# Designing a minibinder against a peptidase C39-like protein

A tryptophan sits on a loop between helices, offering a broad ring to pack against and a ring NH for hydrogen bonding. It belongs to our target, a peptidase C39-like domain-containing protein from Acidithiobacillus. All structures and binding effects described here are computed predictions, with no laboratory measurement behind them.

Target sequence: MHKYQGSLDGLCGPYAVVNAFHLLGCDDEVLEDIFKVACQSPVRSRWPDLLWEGTGLGDLQRMIRSVMKLPCIDTSDLKVVYPFLNNNYVNTKNYWEHFCGFTDNERFKCGILGLHSPGEHWIVFKREGRLIEFYDSSPKRPRIRKRIRSIDAAGRRRKPANWLVEPRETILFQSRS

Starting binder: SVERRLEDVKEALRQVFRARGASEEDFETVWEVLKSLYSDEEIIEQLWDRLMSDPSGREYLERVNRER

The predicted pose of the binder on its target:
Amino acid sequence: MHKYQGSLDGLCGPYAVVNAFHLLGCDDEVLEDIFKVACQSPVRSRWPDLLWEGTGLGDLQRMIRSVMKLPCIDTSDLKVVYPFLNNNYVNTKNYWEHFCGFTDNERFKCGILGLHSPGEHWIVFKREGRLIEFYDSSPKRPRIRKRIRSIDAAGRRRKPANWLVEPRETILFQSRS
Amino acid sequence: SVERRLEDVKEALRQVFRARGASEEDFETVWEVLKSLYSDEEIIEQLWDRLMSDPSGREYLERVNRER
Repeated sequence: MHKYQGSLDGLCGPYAVVNAFHLLGCDDEVLEDIFKVACQSPVRSRWPDLLWEGTGLGDLQRMIRSVMKLPCIDTSDLKVVYPFLNNNYVNTKNYWEHFCGFTDNERFKCGILGLHSPGEHWIVFKREGRLIEFYDSSPKRPRIRKRIRSIDAAGRRRKPANWLVEPRETILFQSRS
Repeated sequence: SVERRLEDVKEALRQVFRARGASEEDFETVWEVLKSLYSDEEIIEQLWDRLMSDPSGREYLERVNRER
């Protein structure tokens, strides 16, 4: 069972990490250890403001590295990929084409996306065909399915109601084998 | 005193977590992280203005100040 933060948006990063590792098969009893390690991982100067302002990609990278070092988690077959750090896309369509290339792979397990609209948020996802199934830590929308074409990327919303993701804030968990 | 103000800050932060539906276990974990990073005085200094800017935190802090 994945964790819900309520509406405490500043911790959506740690909760996204917990929920990603839950989808990767970590037992409920390990999830509290994961949450603690994730919260301990940002550099000291990020506290306490992150409780209200949230965590950035660098914070999540530190969290994931620290969690993968926990001895109670077998991560020998786990690879973490940040496919868009070098801005290797040109628009919403191009981003999703590359995204599908990475996530239509049998090795792909789950991922985390950074939303910039309707608000700044970290959200966990899996692929289900042409749909993305989201696992949000917010209790308002605990399970959300969206067509890829209904989500915009790269700072450009085609419609005011569309979600907007930041492509550089794309984190993929894959098996090595 | 530092001890009393720290307890007020802790309880105000607990109200912030509760109002947002976070579990007591998660609150205690975050509190332990704060305690590991900061002295008691630093926690008070770092959190006070943020708590006063939060409706649930402010409500608690203003209530306990009136009750003194």

The binder has 68 residues, with helix 1, helix 2 and helix 3 facing the site. Each step makes several replacements together in the best design so far, so their individual effects remain inferences. Target residues are labelled as such; all others are the binder's.

## The polar rim and the aromatic centre

Step 1 combines Arg20 to Phe, Arg50 to Tyr and Leu51 to Pro. Arg20 lies against target Ser7 and Leu8. In helix 3, Arg50 forms salt bridges with target Asp49 and Glu53, and both it and Leu51 touch target Trp52. With these replacements, predicted affinity drops sharply. No reliable complex emerges, but proline probably disrupts the helix, and tyrosine cannot pair charges.

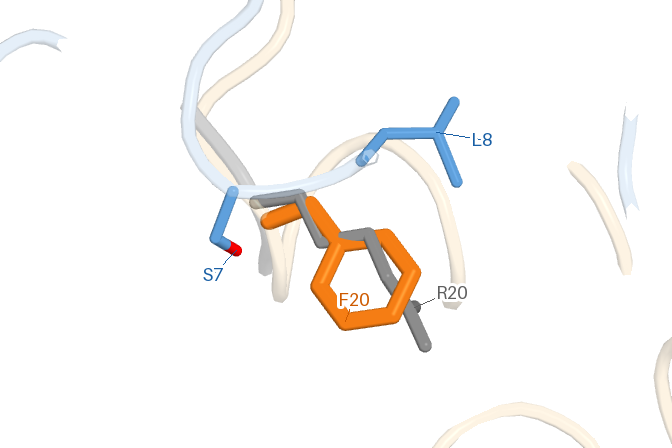
Arg20 to Phe beside target Ser7 and Leu8, with the old side chain gray, the new one orange and target residues blue. Dashes in these pictures mark polar contacts in a single prediction; the description keeps to bonds found in a majority of the models.

Step 2 makes Glu25 to Tyr, Val33 to Asp and Arg50 to Thr. In helix 2, Glu25 sits near the like-charged target Glu32, and Val33 rests on target Cys39 and Trp47, the loop tryptophan. Arg50 holds its salt bridges. Introducing these is expected to lower binding greatly. The binder's placement is uncertain, though burying aspartate against a nonpolar patch is plausibly costly.

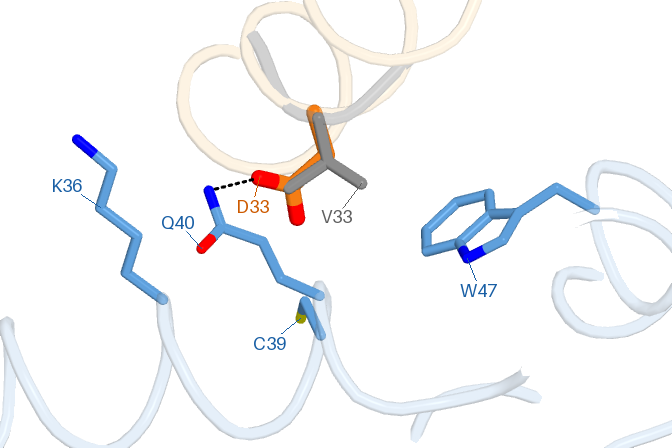
Val33 to Asp among target Lys36, Cys39, Gln40 and Trp47.

Step 3 tries Phe17 to Tyr, Asp26 to Asn and Arg50 to Glu. Phe17 covers target Leu8 and Leu11, Asp26 pairs with target Lys3 and hydrogen-bonds to target Tyr15, and Arg50 faces the acidic pair. The set leaves a far weaker predicted binder. There is no dependable pose to inspect, but glutamate at 50 would likely turn attraction into repulsion.

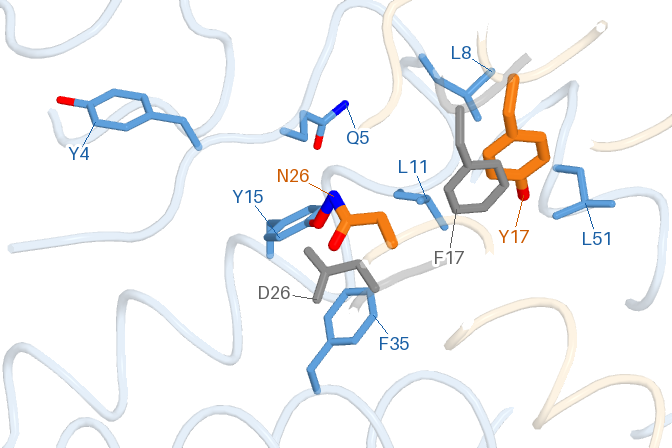
Asp26 to Asn and Phe17 to Tyr near target Leu8, Leu11, Tyr15 and Phe35.

## Around target Arg44

Step 4 brings Leu37 to Thr, Glu42 to Asp and Leu51 to Ala. Leu37 touches target Trp47 and makes a backbone hydrogen bond to target Arg44, Glu42 pairs with that arginine, and Leu51 meets target Trp52. Relative to the best design so far, the modelled interaction is much weaker. Thr37 keeps the backbone bond, but Asp42 and Ala51, apparently too short, lose their partners. Asp54 also loses its hydrogen bond to target Trp52.

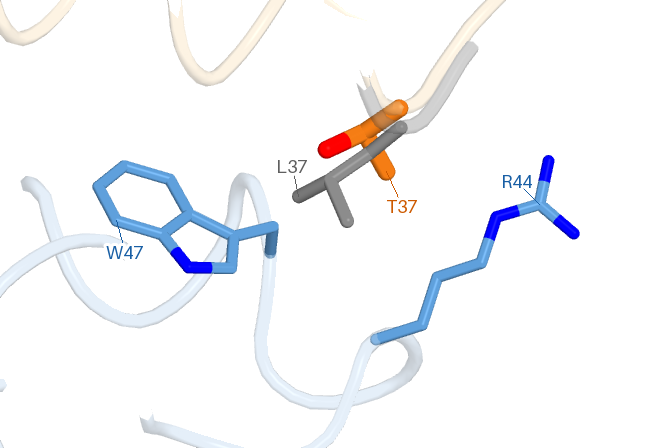
Leu37 to Thr beside target Arg44 and Trp47.

Step 5 joins Glu25 to Asp, Leu37 to Phe and Leu47 to Phe. Glu25 neighbours target Glu32, Leu37 touches target Trp47, and Leu47 lies on target Pro48 and Trp52. In this event, affinity will probably stay put, and the replacements are not kept. Phe37 spreads onto target Gln40 and Arg44, while Phe47 trades target Trp52 for target Leu51. Gains and losses may cancel.

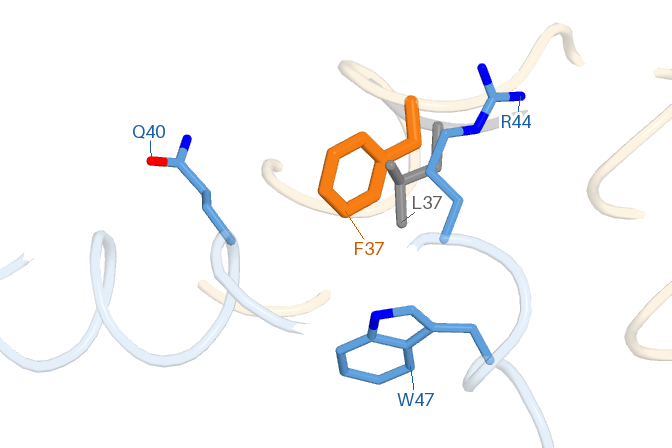
Leu37 to Phe with target Gln40, Arg44 and Trp47.

## The target Leu8 loop and Tyr15

Step 6 makes Arg20 to Asn, Glu25 to Asp and Arg50 to Tyr. Arg20 shares a backbone hydrogen bond with target Ser7, Glu25 is near target Glu32, and Arg50 bridges the acidic pair. Introducing them lowers predicted binding. Asn20 touches only target Leu8, and Asp25 stays near its like charge. Tyr50 hydrogen-bonds to target Asp49, probably a poor substitute for salt bridges.

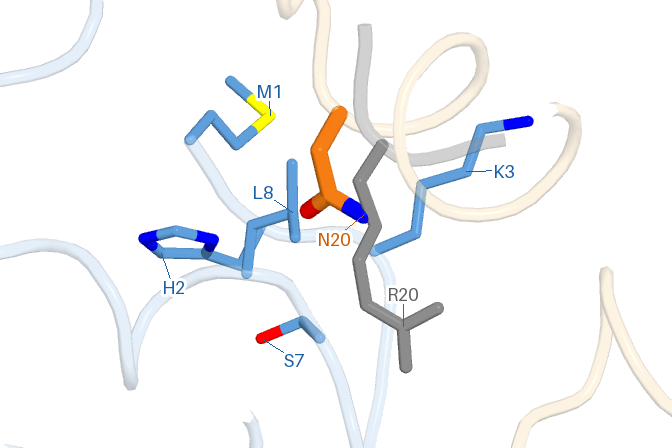
Arg20 to Asn near target Lys3, Ser7 and Leu8.

Step 7 combines Val16 to Pro, Asp26 to Gly and Leu34 to Thr. Val16 grazes target Leu8, Asp26 engages target Lys3, Tyr15 and Phe35, and Leu34 rests on target Trp47. The result is a much weaker binder in the prediction. Pro16 contacts target Leu8 and Thr34 hydrogen-bonds to target Trp47, but Gly26 all but vacates its site. Proline and glycine probably also destabilize their helices.

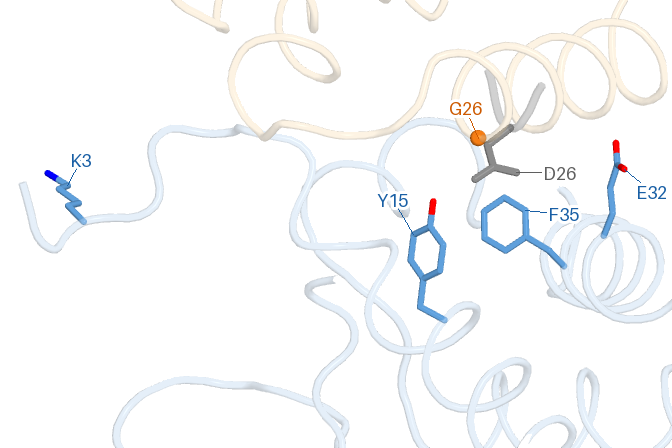
Asp26 to Gly facing target Lys3, Tyr15, Glu32 and Phe35.

Step 8 tries Phe17 to Tyr, Leu34 to Met and Arg50 to Gln. The old residues meet, respectively, target Leu8 and Leu11, target Trp47, and target Asp49, Trp52 and Glu53. Against the best design so far, the computed interaction is far weaker, with no trustworthy placement. A hydroxyl among leucines and the lost positive charge are both plausible causes.

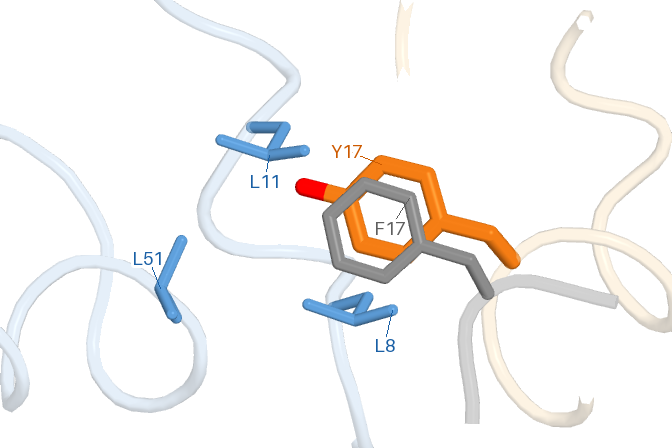
Phe17 to Tyr among target Leu8, Leu11 and Leu51.

Step 9 makes Ala22 to Leu and Ser23 to Lys in the loop before helix 2, plus Asp26 to His. Ala22 only brushes target Gln5 and Tyr15, Ser23 has no steady partner, and Asp26 pairs with target Lys3 but lies near target Glu32. Here affinity will probably increase, and all three replacements carry forward. Leu22 packs against target Tyr15, Lys23 forms a salt bridge with target Glu32, and His26 hydrogen-bonds to both. Complementing that glutamate seems to outweigh losing the lysine pairing.

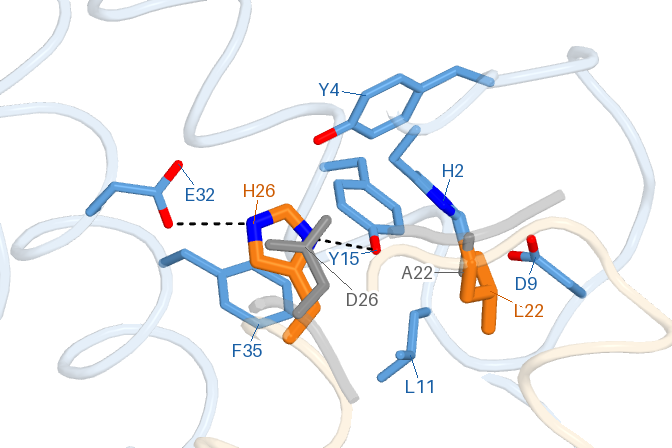
Asp26 to His and Ala22 to Leu around target Tyr15, Glu32 and Phe35.

## Target Trp47 and its flanks

Step 10 combines Leu13 to Met, Leu34 to Pro and Leu37 to His. Leu13 touches target Trp52, while the other two leucines lie on target Trp47. Introducing these is predicted to lower binding. Met13 leaves its tryptophan, and His37 retains only packing on target Arg44, without the backbone bond. Pro34 still meets target Trp47 but may distort helix 2.

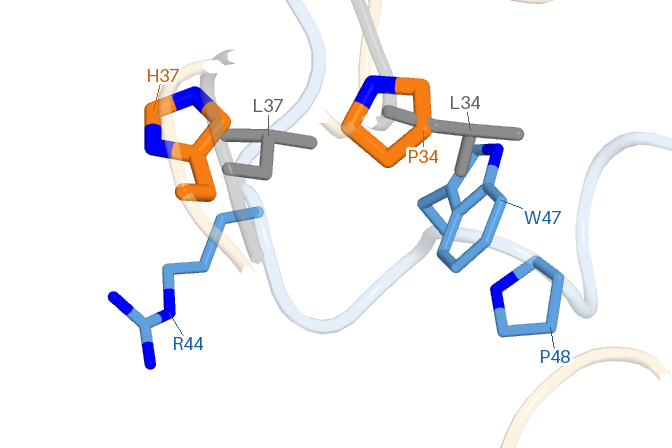
Leu37 to His and Leu34 to Pro near target Arg44, Trp47 and Pro48.

Step 11 brings Gly21 to Asn, Tyr38 to Gln and Arg50 to Ile. Gly21 has no steady contact, Tyr38 hydrogen-bonds to the backbone of target Arg44 and Trp47, and Arg50 holds the acidic pair. The set leaves a weaker modelled binder. Asn21 adds no contact, Gln38 keeps only the bond to target Trp47, and Ile50 touches target Trp52 without salt bridges. Packing alone seems insufficient at 50.

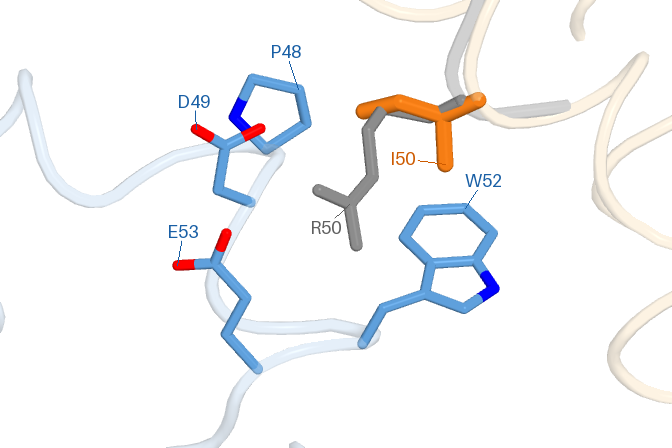
Arg50 to Ile beside target Asp49, Trp52 and Glu53.

Step 12 makes Leu34 to Val, Tyr38 to Ala and Asp54 to Asn. Leu34 rests on target Trp47, Tyr38 bonds to the nearby target backbone, and Asp54 bonds to target Trp52. Relative to the best design so far, the predicted interaction is weaker. Val34 keeps its contact, but the hydrogen bonds at 38 and 54 vanish, as does the Glu42 salt bridge. These polar losses are the likely cost.

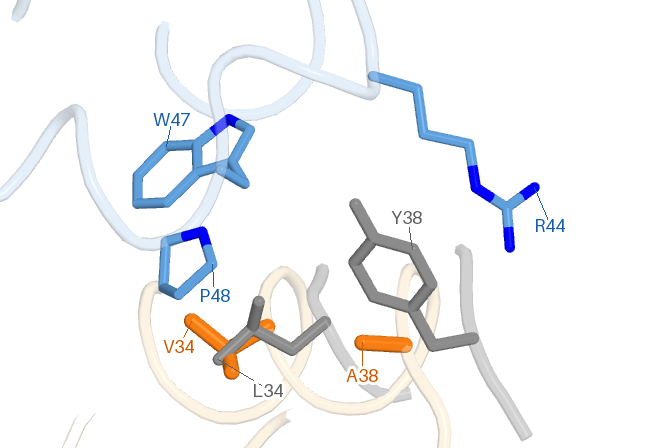
Tyr38 to Ala and Leu34 to Val by target Arg44, Trp47 and Pro48.

Step 13 tries Leu22 to Ile, Val30 to Ala and Leu34 to Phe. Leu22 touches target Tyr15, Val30 touches target Trp47 and Leu51, and Leu34 shares that tryptophan. With these, affinity will probably fall steeply. Ile22 shifts to target Leu11, Ala30 loses steady contact, and Phe34 extends to target Pro48. The larger ring might hold helix 2 away from the surface, though the contacts do not establish this.

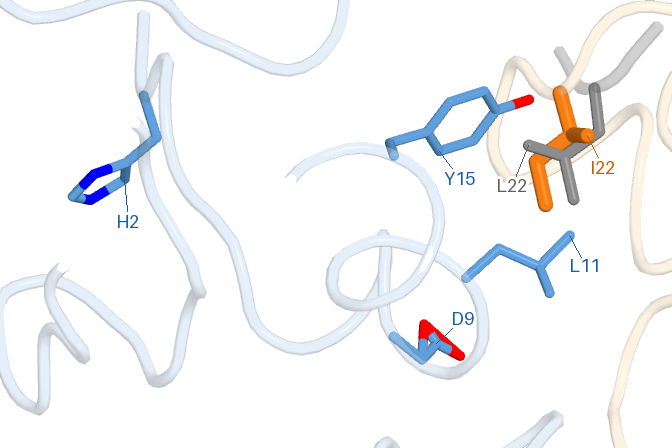
Leu22 to Ile near target Leu11 and Tyr15.

## The end of helix 1 and the face of helix 2

Step 14 combines Val2 to Met, Arg20 to Ser and Leu37 to Asn. Val2 makes no steady contact, Arg20 now only skims target Trp52, and Leu37 meets target Arg44 and Trp47. Introducing them raises predicted binding, and all three are kept. Ser20 hydrogen-bonds to the backbone of target Leu8, and Val16 now packs on that leucine. Asn37 preserves the backbone bond to target Arg44, while Met2 has no partner. A closer fit at the Leu8 loop may explain the gain.

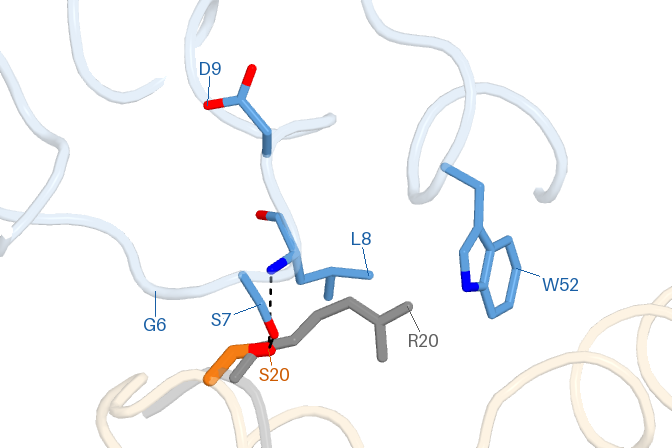
Arg20 to Ser beside target Ser7, Leu8 and Trp52.

Step 15 makes Leu34 to Val, Ser36 to Leu and Ser53 to Glu. Leu34 now spans target Trp47 and Pro48, and neither serine has a steady partner. The set leaves a far weaker computed binder. Val34 no longer reaches target Pro48, Leu36 and Glu53 add no contacts, and Ser20 loses its hydrogen bond. These modest changes do not fully explain so large a drop.

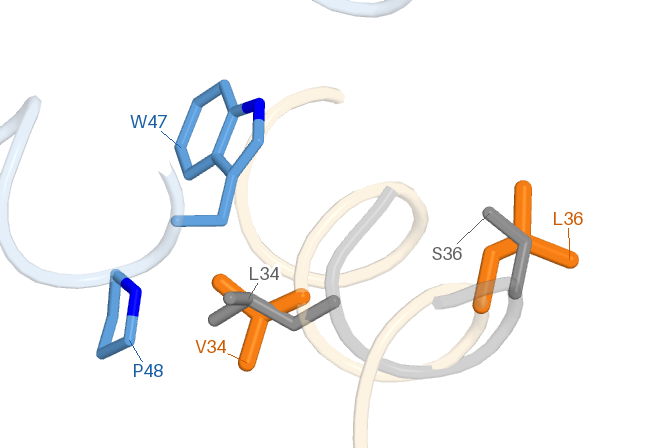
Leu34 to Val and Ser36 to Leu, with target Trp47 and Pro48.

Step 16 brings Ser20 to Leu, Glu32 to Asn and Leu34 to Trp. Ser20 bonds to target Leu8, the binder's Glu32 grazes target Lys36, and Leu34 covers target Trp47 and Pro48. Compared with the best design so far, the modelled interaction is much weaker. Leu20 packs on target Gly6 and Leu8, Asn32 has no partner, and Trp34 also reaches target Leu51. Yet Leu22, Leu47 and Arg50 each lose packing, suggesting that the added bulk displaces neighbours.

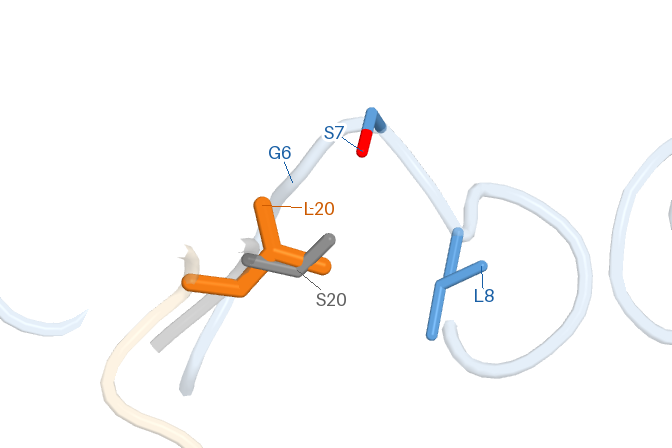
Ser20 to Leu against target Gly6, Ser7 and Leu8.

Step 17 joins Val16 to Ala, Ser20 to Gln and Val30 to Ala. Val16 and Ser20 meet target Leu8, and Val30 lies on target Trp47 and Leu51. With these, affinity will probably increase, and they are kept. Ala16 and Gln20 pack on target Leu8, whose backbone now bonds to Asp54. Ala30 touches target Trp47, Thr29 gains target Cys39, and Leu51 regains target Trp52. Smaller side chains may let the helices settle closer, although Ala30's presence in step 13 shows that its setting matters.

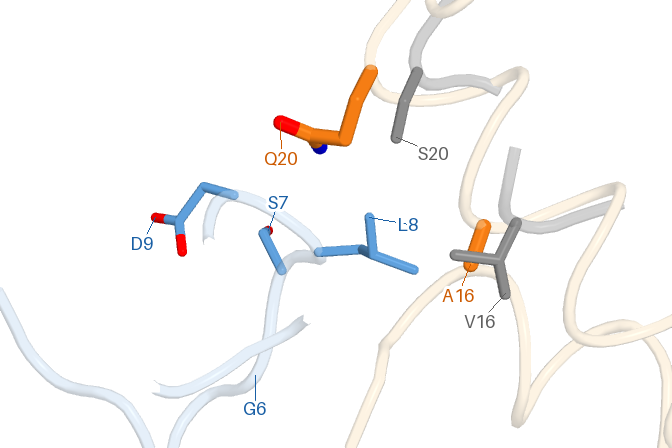
Ser20 to Gln and Val16 to Ala along target Gly6, Ser7, Leu8 and Asp9.

## The whole interface

The best design overall carries steps 9, 14 and 17. It has a confidently modelled interface and far better predicted binding than the start.

Final binder: SMERRLEDVKEALRQAFRAQGLKEEHFETAWEVLKSNYSDEEIIEQLWDRLMSDPSGREYLERVNRER

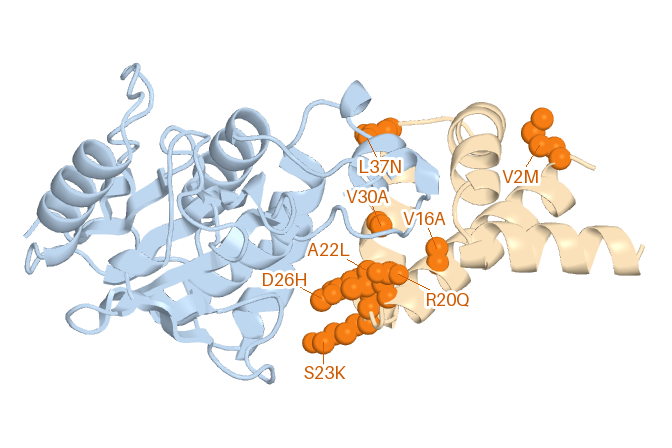
The final complex, with the target pale blue, the binder pale orange and side chains that differ from the start as orange spheres.

The predictions favor nonpolar cover for the target's tryptophans: Ala30, Val33 and Leu34 on target Trp47, and Leu13, Leu47 and Leu51 on target Trp52. Every set replacing Leu34 fares worse, whether the newcomer is smaller or larger. Target Leu8 suits Phe17, with a small residue at 16 and serine or glutamine at 20, while target Tyr15 suits Leu22 and His26.

Around the rim, they favor complementary charges: Lys23 for target Glu32, Glu42 for target Arg44, and Arg50 for target Asp49 and Glu53. Tyr38 and Asp54 supply hydrogen bonds, and position 37 tolerates varied side chains while its backbone holds target Arg44. Although no replacement is tested alone, the predictions argue against proline or glycine within the helices, charge buried at 33, extra bulk at 34, and giving up the arginine at 50.